# Substitutions in an antibody Fv against a bacterial DUF5615 domain-containing protein

Target, DUF5615 domain-containing protein: MKIRFQADADLRRPIVTGLKRRESAIDFRTAQEAGLAGLDDLMVLGIAADEERLLVSHDVNTMPEHFARFIETRTSAGVILISQQLSYRDAIEGLLRVWITTEAEDWRNILSFLPR

Starting Fv, with heavy and light chains each numbered sequentially: VH: QVQLPESGPRLVKPSETLSLTCSVSGESINNPFTIWTWIRQHPGKGLEWIGNIYKNGYTEYSPSLKTRLTISIDTSKNQFYLRLNSATAADTAVYYCARVQEPILIKPILHHGMDVWGQGTTVTVSS VL: DIVMTQSPLSLPVTPGEPASISCRSSQSFDPSKGPLYIDWYLQKPGQSPQLLIYLASNRFSGVPDRFSGSGSGTYFTLKISRVEAEDVGVYYCMQSLQLPPTFGQGTKVEIK

Predicted structure:
Amino acid sequence: MKIRFQADADLRRPIVTGLKRRESAIDFRTAQEAGLAGLDDLMVLGIAADEERLLVSHDVNTMPEHFARFIETRTSAGVILISQQLSYRDAIEGLLRVWITTEAEDWRNILSFLPR
Amino acid sequence: QVQLPESGPRLVKPSETLSLTCSVSGESINNPFTIWTWIRQHPGKGLEWIGNIYKNGYTEYSPSLKTRLTISIDTSKNQFYLRLNSATAADTAVYYCARVQEPILIKPILHHGMDVWGQGTTVTVSS
Amino acid sequence: DIVMTQSPLSLPVTPGEPASISCRSSQSFDPSKGPLYIDWYLQKPGQSPQLLIYLASNRFSGVPDRFSGSGSGTYFTLKISRVEAEDVGVYYCMQSLQLPPTFGQGTKVEIK
């Protein structure tokens, strides 16, 4: 199955729109579409998991610990963390490469960073 | 125990194609978080990256070799391959295949790097 | 291409003494942007390279704790706290942040 992405509320919008412009077949749900504003990390992880979506977030400092706790009791479709300091171009290229080279099933209970 | 023996002709004539096989044993080549890599080392010199291949056949090539280079994968045989067309004496080297582990966060440590290498095979390009 | 420059290129050592190898990159590696994709390899005489340090500072499984890596920006260091006879060989740093991945020229460590 191709990866389906979920943007966290803090993910910079040009990453989402730029990736979809690069490849229109990519399914990338916005934080607004998922109602994520104001929700904590565990709730965000839950919503992404319920939709079987790979979560993309800038929360590089706290998400790893919340993810570790989450997967003790629930199955995640995965997480990719991107620093706020990474350029839009590098973030888009990295996500495109992930979408091209891996499948949704590969990301079950996996957390990784960009760049790779 | 994962092993990556290289095989192929040790002598190649100029203008012919250099062809090598990396046979993966001890794990499946169909691995989503590994990159299968070719590296070479010229006599008395350092290491030079040739190219990468992923389980789905996606490739990345050294810019200096790209016009002559084809890397391919056969997951049913658990092998990946190097073809370098129009060989010259400058292609004389020891050729290695290697496994690159991509970073996956495993609390508390990320894992990365070329953690398994083949034994290397010397290829000489001469008349 | 990111150029990786090692110093020294030749390092004669006395067993029991410390050793230090540096690697300088032509572009800055910023830890605020993501992991530092700098690895260190050792190629012992007649052998294939082996991974020592990954992501600038992490020892690979089975690597003795006398080996350590550090650095950021453009400057990276591999240290051996007490050199042993088995540590001889050529040490390479490598960056894998940008294609093409590139190696330093190598540092030959030998017993004097």

All structures and binding outcomes here are computed predictions rather than measurements.

## Mutant 1

With heavy Leu105 to Ile, the binder is expected to bind about as tightly as the start, which remains the working design. Either side chain at this CDR-H3 position rests against target Leu111 and Phe113, and the main-chain hydrogen bond to target Leu111 persists.

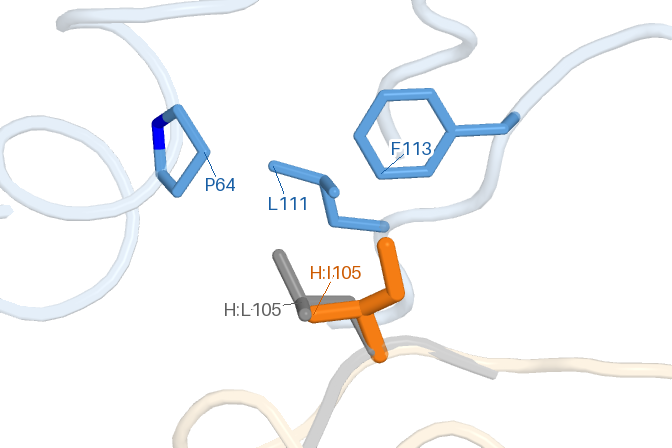
Heavy Leu105 (gray) to Ile (orange), with target Pro64, Leu111 and Phe113 in blue. These views use one predicted model apiece and draw its polar contacts as dashes; the description keeps to bonds found in a majority of the models.

## Mutant 2

The substitutions are heavy Ile104 to Leu and Leu105 to Ile, and the prediction is weakened binding. Heavy Ile104 lies against target Ile110, whereas leucine only grazes it. Heavy Lys107 reaches that residue instead, but target Phe113 loses heavy Leu110 and light Pro35. Since heavy Ile105 alone is neutral, position 104 is the likelier cause.

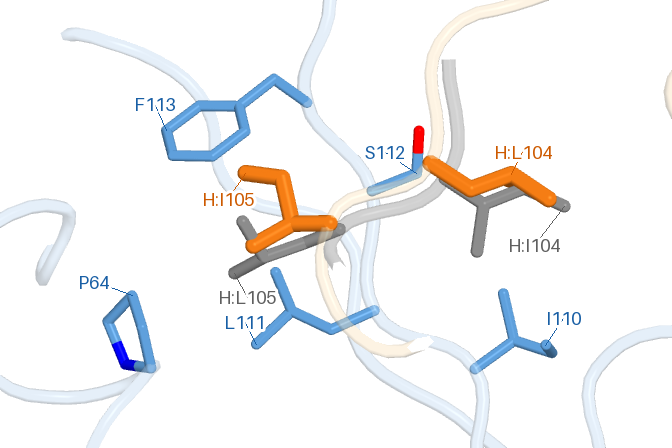
Heavy Ile104 to Leu and Leu105 to Ile, with target Ile110, Leu111 and Phe113.

## Mutant 3

Change light Tyr37 to His and the Fv ends up a stronger predicted binder. Both rings, in CDR-L1, sit against target Pro115 and Arg116, but the hydrogen bond moves from the backbone of the former to that of the latter. Heavy Phe33 also gains contact with target Arg116, and light Ser32 with target Gln85. The smaller polar ring may fit the end of the target chain better. This becomes the working design.

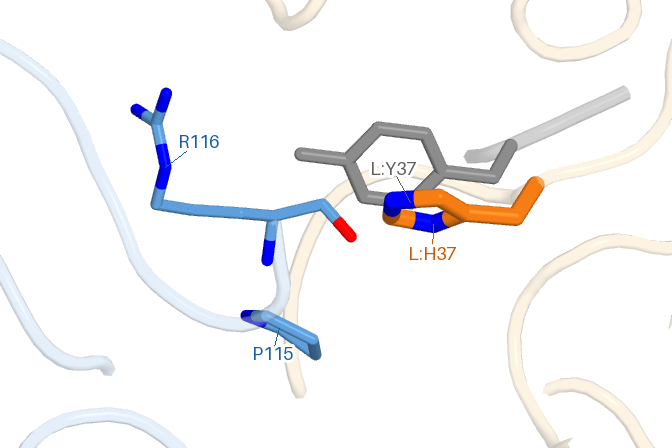
Light Tyr37 to His, with target Pro115 and Arg116.

## Mutant 4

Against the working design, heavy Tyr58 to Val with heavy Ile106 to Trp loses heavily on predicted affinity. Valine, in CDR-H2, still meets target Ile100 and Thr101. Tryptophan replaces glancing contacts with packing against target Phe67 and Ala68, while heavy Pro103 and light Pro35 leave target Phe113. Either the lost tyrosine ring or the added bulk in CDR-H3 could be responsible.

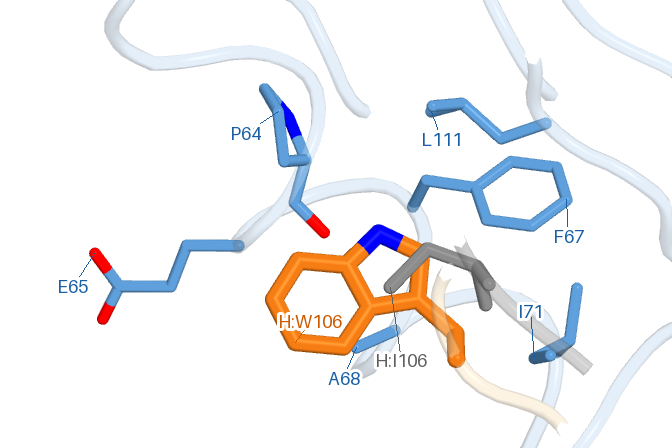
Heavy Ile106 to Trp, with target Phe67, Ala68 and Leu111.

## Mutant 5

For heavy Ile104 to Val with light Leu97 to Phe, computed affinity declines. Valine still touches target Ile110, but phenylalanine in CDR-L3 gives up leucine's contact with target Pro115. Heavy Phe33 also parts from target Arg116, and heavy Pro103 from target Phe113. Staying hydrophobic is apparently not enough for this pair.

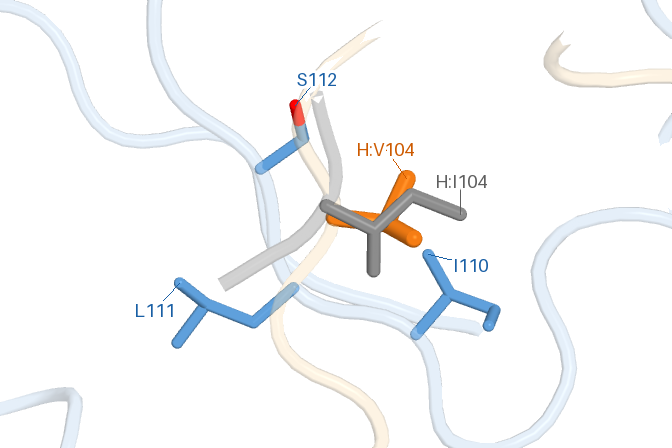
Heavy Ile104 to Val, with target Ile110, Leu111 and Ser112.

## Mutant 6

Introduced together, heavy Tyr58 to Val and light Ser32 to Tyr are predicted to impair binding severely. Valine reaches target Ile100 but no longer Thr101. The new tyrosine stays against target Gln85 but lacks the backbone hydrogen bond to target Ser83, and light Lys33 comes off target Gln85. Both patches suffer, so the blame cannot be assigned.

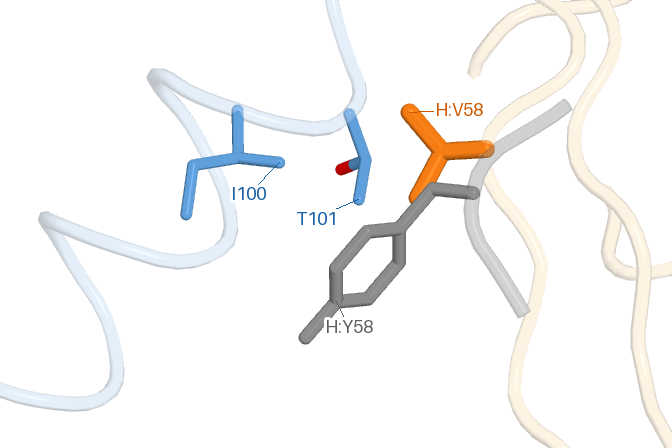
Heavy Tyr58 to Val, with target Ile100 and Thr101.

## Mutant 7

With heavy Tyr58 to Ser and Glu60 to Asp, the binder is expected to bind far less tightly. Aspartate preserves the salt bridge to target Arg97, but serine hardly reaches target Ile100 and Thr101. Uncovering this helix surface is the likelier cost, since every mutant so far with a small residue at heavy 58 fares much worse.

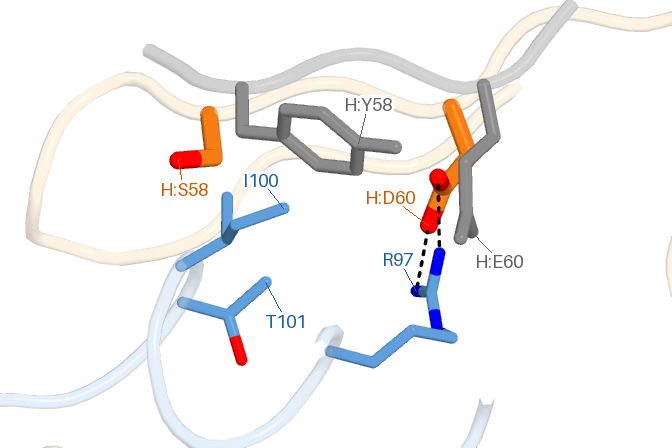
Heavy Tyr58 to Ser and Glu60 to Asp, with target Arg97, Ile100 and Thr101.

## Mutant 8

The substitutions are heavy Ile106 to Glu and light Lys33 to Asn, and the prediction is weakened binding. Glutamate settles against target Ile110, placing a charge by a nonpolar patch that isoleucine only brushes. Asparagine keeps target Gln85 but lacks lysine's reach to target Leu86, and light Ser32 loses hold of target Ser83 and Gln85. Either change could matter.

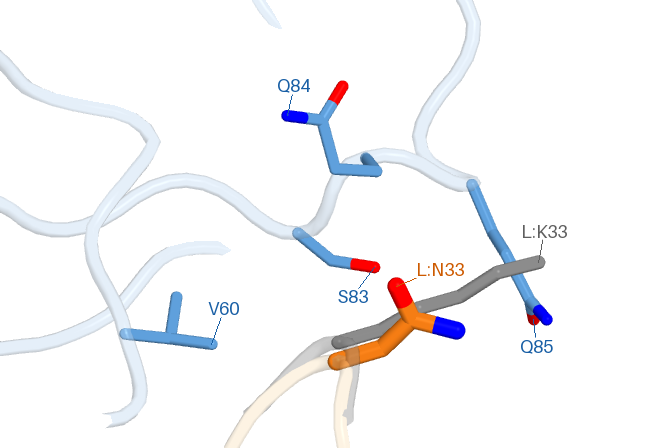
Light Lys33 to Asn, with target Ser83 and Gln85 and the old binder overlaid on the new pose.

## Mutant 9

Change heavy Leu105 to Ile and Ile109 to Pro, and the Fv ends up a stronger predicted binder. In this background, leucine lies only against target Leu111. Isoleucine adds target Ser112 and Phe113 and keeps the main-chain hydrogen bond, although heavy Pro103 leaves target Phe113. Heavy 109 has no lasting contact before or after. Because heavy Ile105 alone is neutral in mutant 1, proline may help by shaping the loop. Both substitutions join the working design.

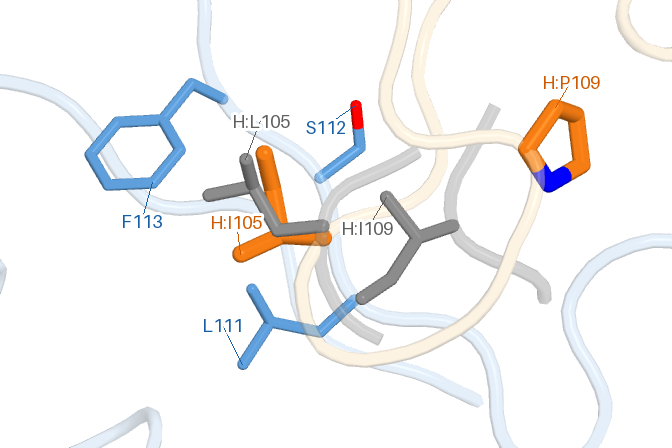
Heavy Leu105 to Ile and Ile109 to Pro, with target Leu111, Ser112 and Phe113.

## Mutant 10

Against the working design, heavy Glu102 to Thr with light His37 to Phe loses on modelled affinity. Threonine touches target Arg116 without glutamate's salt bridge. Phenylalanine keeps only target Pro115 and cannot supply histidine's hydrogen bond. The pose shifts and the salt bridge from heavy Lys55 to target Asp106 breaks, suggesting that the polar grip on target Arg116 helps orient the Fv.

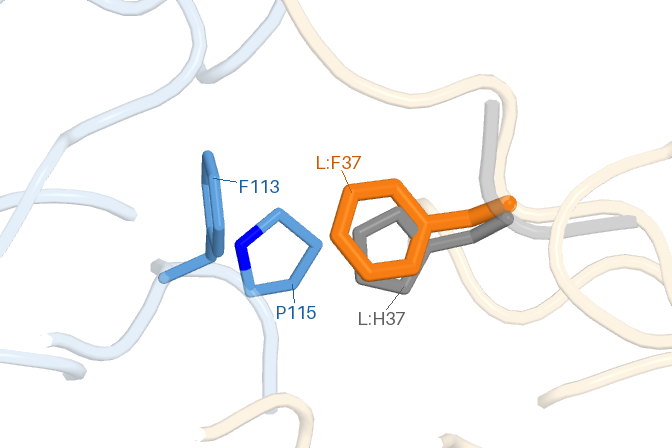
Light His37 to Phe, with target Phe113 and Pro115 and the old binder overlaid on the new pose.

## Mutant 11

For heavy Glu102 to Trp, predicted affinity declines. The indole spreads across target Val98, Trp107 and Arg116, but the salt bridge disappears and heavy Ile105 leaves target Ser112. Extra nonpolar contact seems a poor trade for the charge pair.

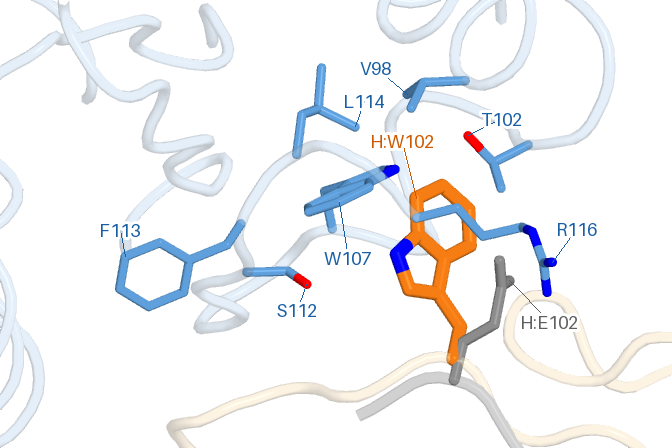
Heavy Glu102 to Trp, with target Val98, Trp107 and Arg116.

## Mutant 12

Introduced together, heavy Lys55 to Arg and light Gly34 to Leu impair modelled binding. Arginine retains the salt bridge to target Asp106, and leucine, like glycine, only skims the target. However, light Ser32 loses its hydrogen bond to target Ser83, and light Lys33 its contact with target Gln85. CDR-L1 may need glycine's backbone freedom.

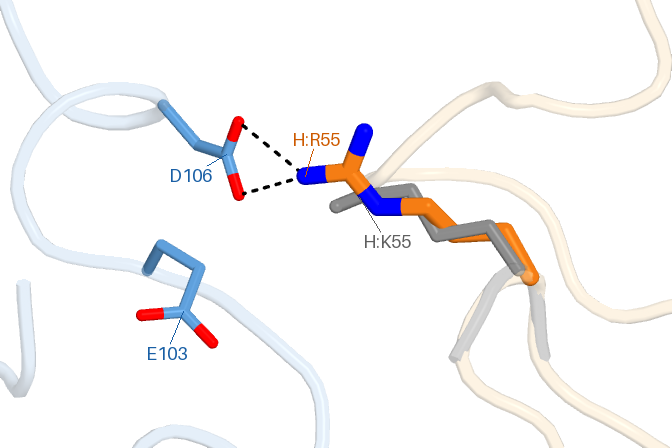
Heavy Lys55 to Arg, with target Glu103 and Asp106.

## Mutant 13

With heavy Glu60 to Asp and Pro108 to Gly, the binder is expected to bind more tightly. The shorter acid still pairs with target Arg97, and neither residue at heavy 108 holds a target contact. Nearby, heavy Ile106 gains a main-chain hydrogen bond with target Leu111, heavy Lys107 meets target Ile71, and heavy Pro103 returns to target Phe113. Glycine may let CDR-H3 settle closer, though neither substitution is tested alone. Both enter the working design.

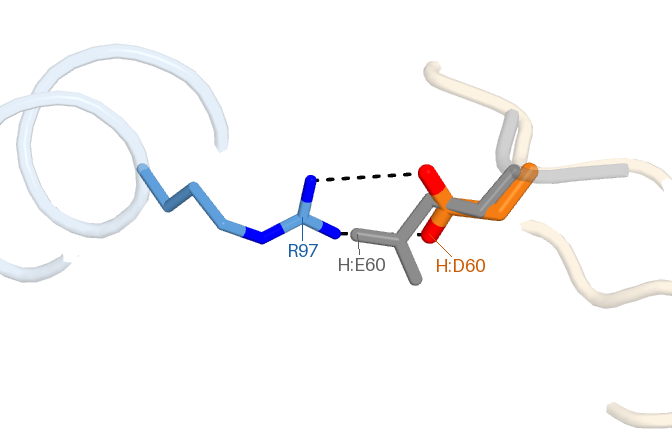
Heavy Glu60 to Asp, with target Arg97.

## Mutant 14

The substitutions are heavy Asn56 to Asp and Glu102 to Phe, and the prediction is greatly weakened binding. Aspartate touches target Thr101 but cannot donate asparagine's hydrogen bond to the target Ile100 backbone. Phenylalanine meets target Arg116 with no charge to offer. Perhaps as a result, the pose moves, separating heavy Lys55 from target Asp106 and taking heavy Tyr58 off target Ile100 and Thr101.

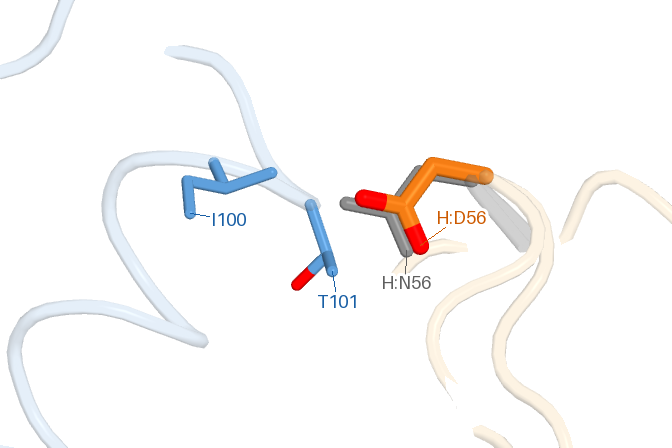
Heavy Asn56 to Asp, with target Ile100 and Thr101 and the old binder overlaid on the new pose.

## Mutant 15

Change heavy Tyr58 to Phe and the Fv is predicted to bind much like the working design, which keeps tyrosine. Both rings cover target Ile100 and Thr101, so the hydroxyl appears dispensable.

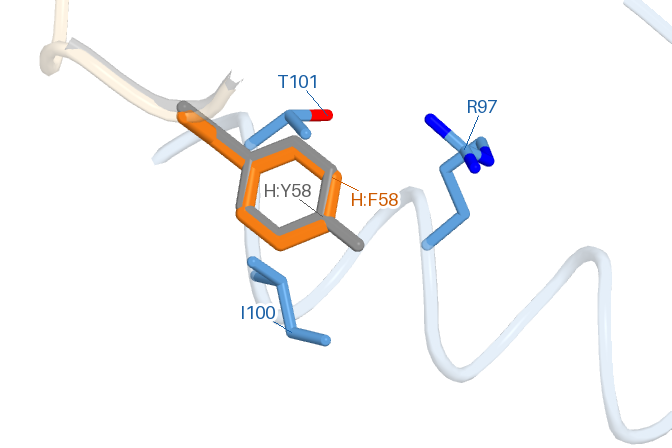
Heavy Tyr58 to Phe, with target Arg97, Ile100 and Thr101.

## Mutant 16

Against the working design, light Leu97 to Asp with light Leu99 to His loses on predicted affinity. The first leucine rests on target Pro115 and the second grazes target Arg97, while neither replacement holds a contact. Target Phe113 also loses heavy Pro103 and light Pro35, and heavy Ile106 loses its main-chain hydrogen bond. Together with mutant 5, this suggests that target Pro115 suits an aliphatic partner at light 97.

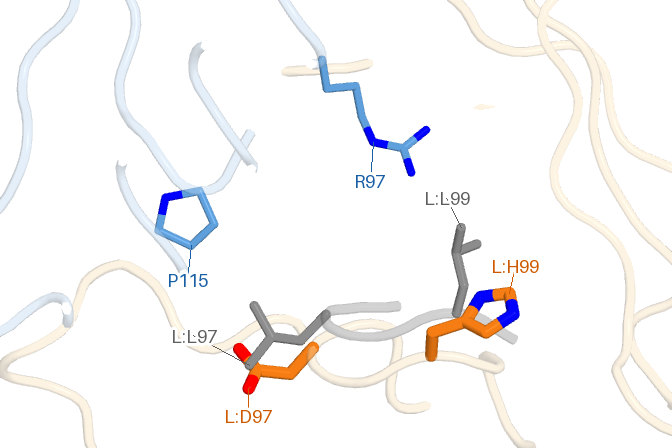
Light Leu97 to Asp and Leu99 to His, with target Arg97 and Pro115.

## Mutant 17

For heavy Pro103 to Val, computed affinity holds about steady, and the working design keeps proline. Contact with target Phe113 goes, but the backbone hydrogen bond to target Ser112 survives and may be what matters here.

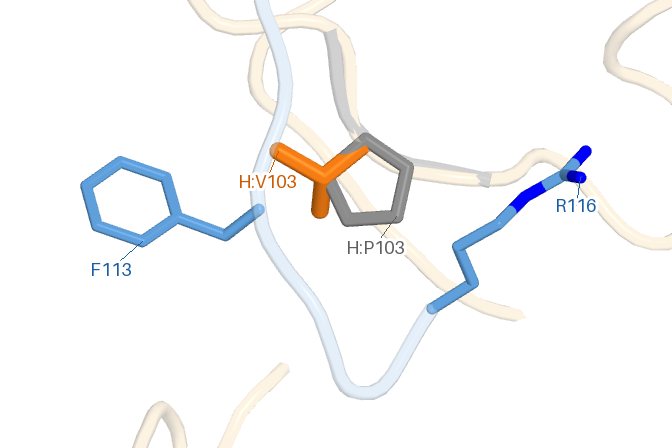
Heavy Pro103 to Val, with target Phe113 and Arg116.

## Final design and target preferences

The best design is mutant 13, predicted to bind far better than the start. It carries light Tyr37 to His and heavy Glu60 to Asp, Leu105 to Ile, Pro108 to Gly and Ile109 to Pro.

Final sequence: VH: QVQLPESGPRLVKPSETLSLTCSVSGESINNPFTIWTWIRQHPGKGLEWIGNIYKNGYTDYSPSLKTRLTISIDTSKNQFYLRLNSATAADTAVYYCARVQEPIIIKGPLHHGMDVWGQGTTVTVSS VL: DIVMTQSPLSLPVTPGEPASISCRSSQSFDPSKGPLHIDWYLQKPGQSPQLLIYLASNRFSGVPDRFSGSGSGTYFTLKISRVEAEDVGVYYCMQSLQLPPTFGQGTKVEIK

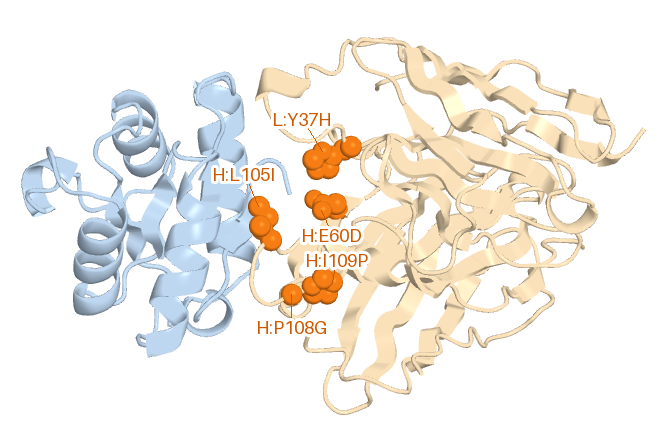
The final complex, with the target pale blue, the binder pale orange and the substituted side chains as orange spheres.

The predictions favor a CDR-H3 that hydrogen-bonds through its backbone to target Leu111 and Ser112, with aliphatic side chains at heavy 104 to 106. Glycine at heavy 108 and proline at heavy 109 each arrive in an improved pair, possibly by adjusting loop shape.

Around that loop, they favor complementary charges: heavy Glu102 for target Arg116, an acid at heavy 60 for target Arg97, and heavy Lys55 for target Asp106. Target Ile100 and Thr101 appear to want an aromatic ring at heavy 58 and a hydrogen-bond donor at heavy 56. On the light chain, the preferences are a small polar ring, histidine, at 37 and leucine at 97.

The predictions argue against trading heavy Glu102 for hydrophobic bulk. On the weaker evidence of paired substitutions, they also discourage shrinking heavy 58, replacing heavy Ile104, putting bulk or charge at heavy 106, and altering light 32 to 34.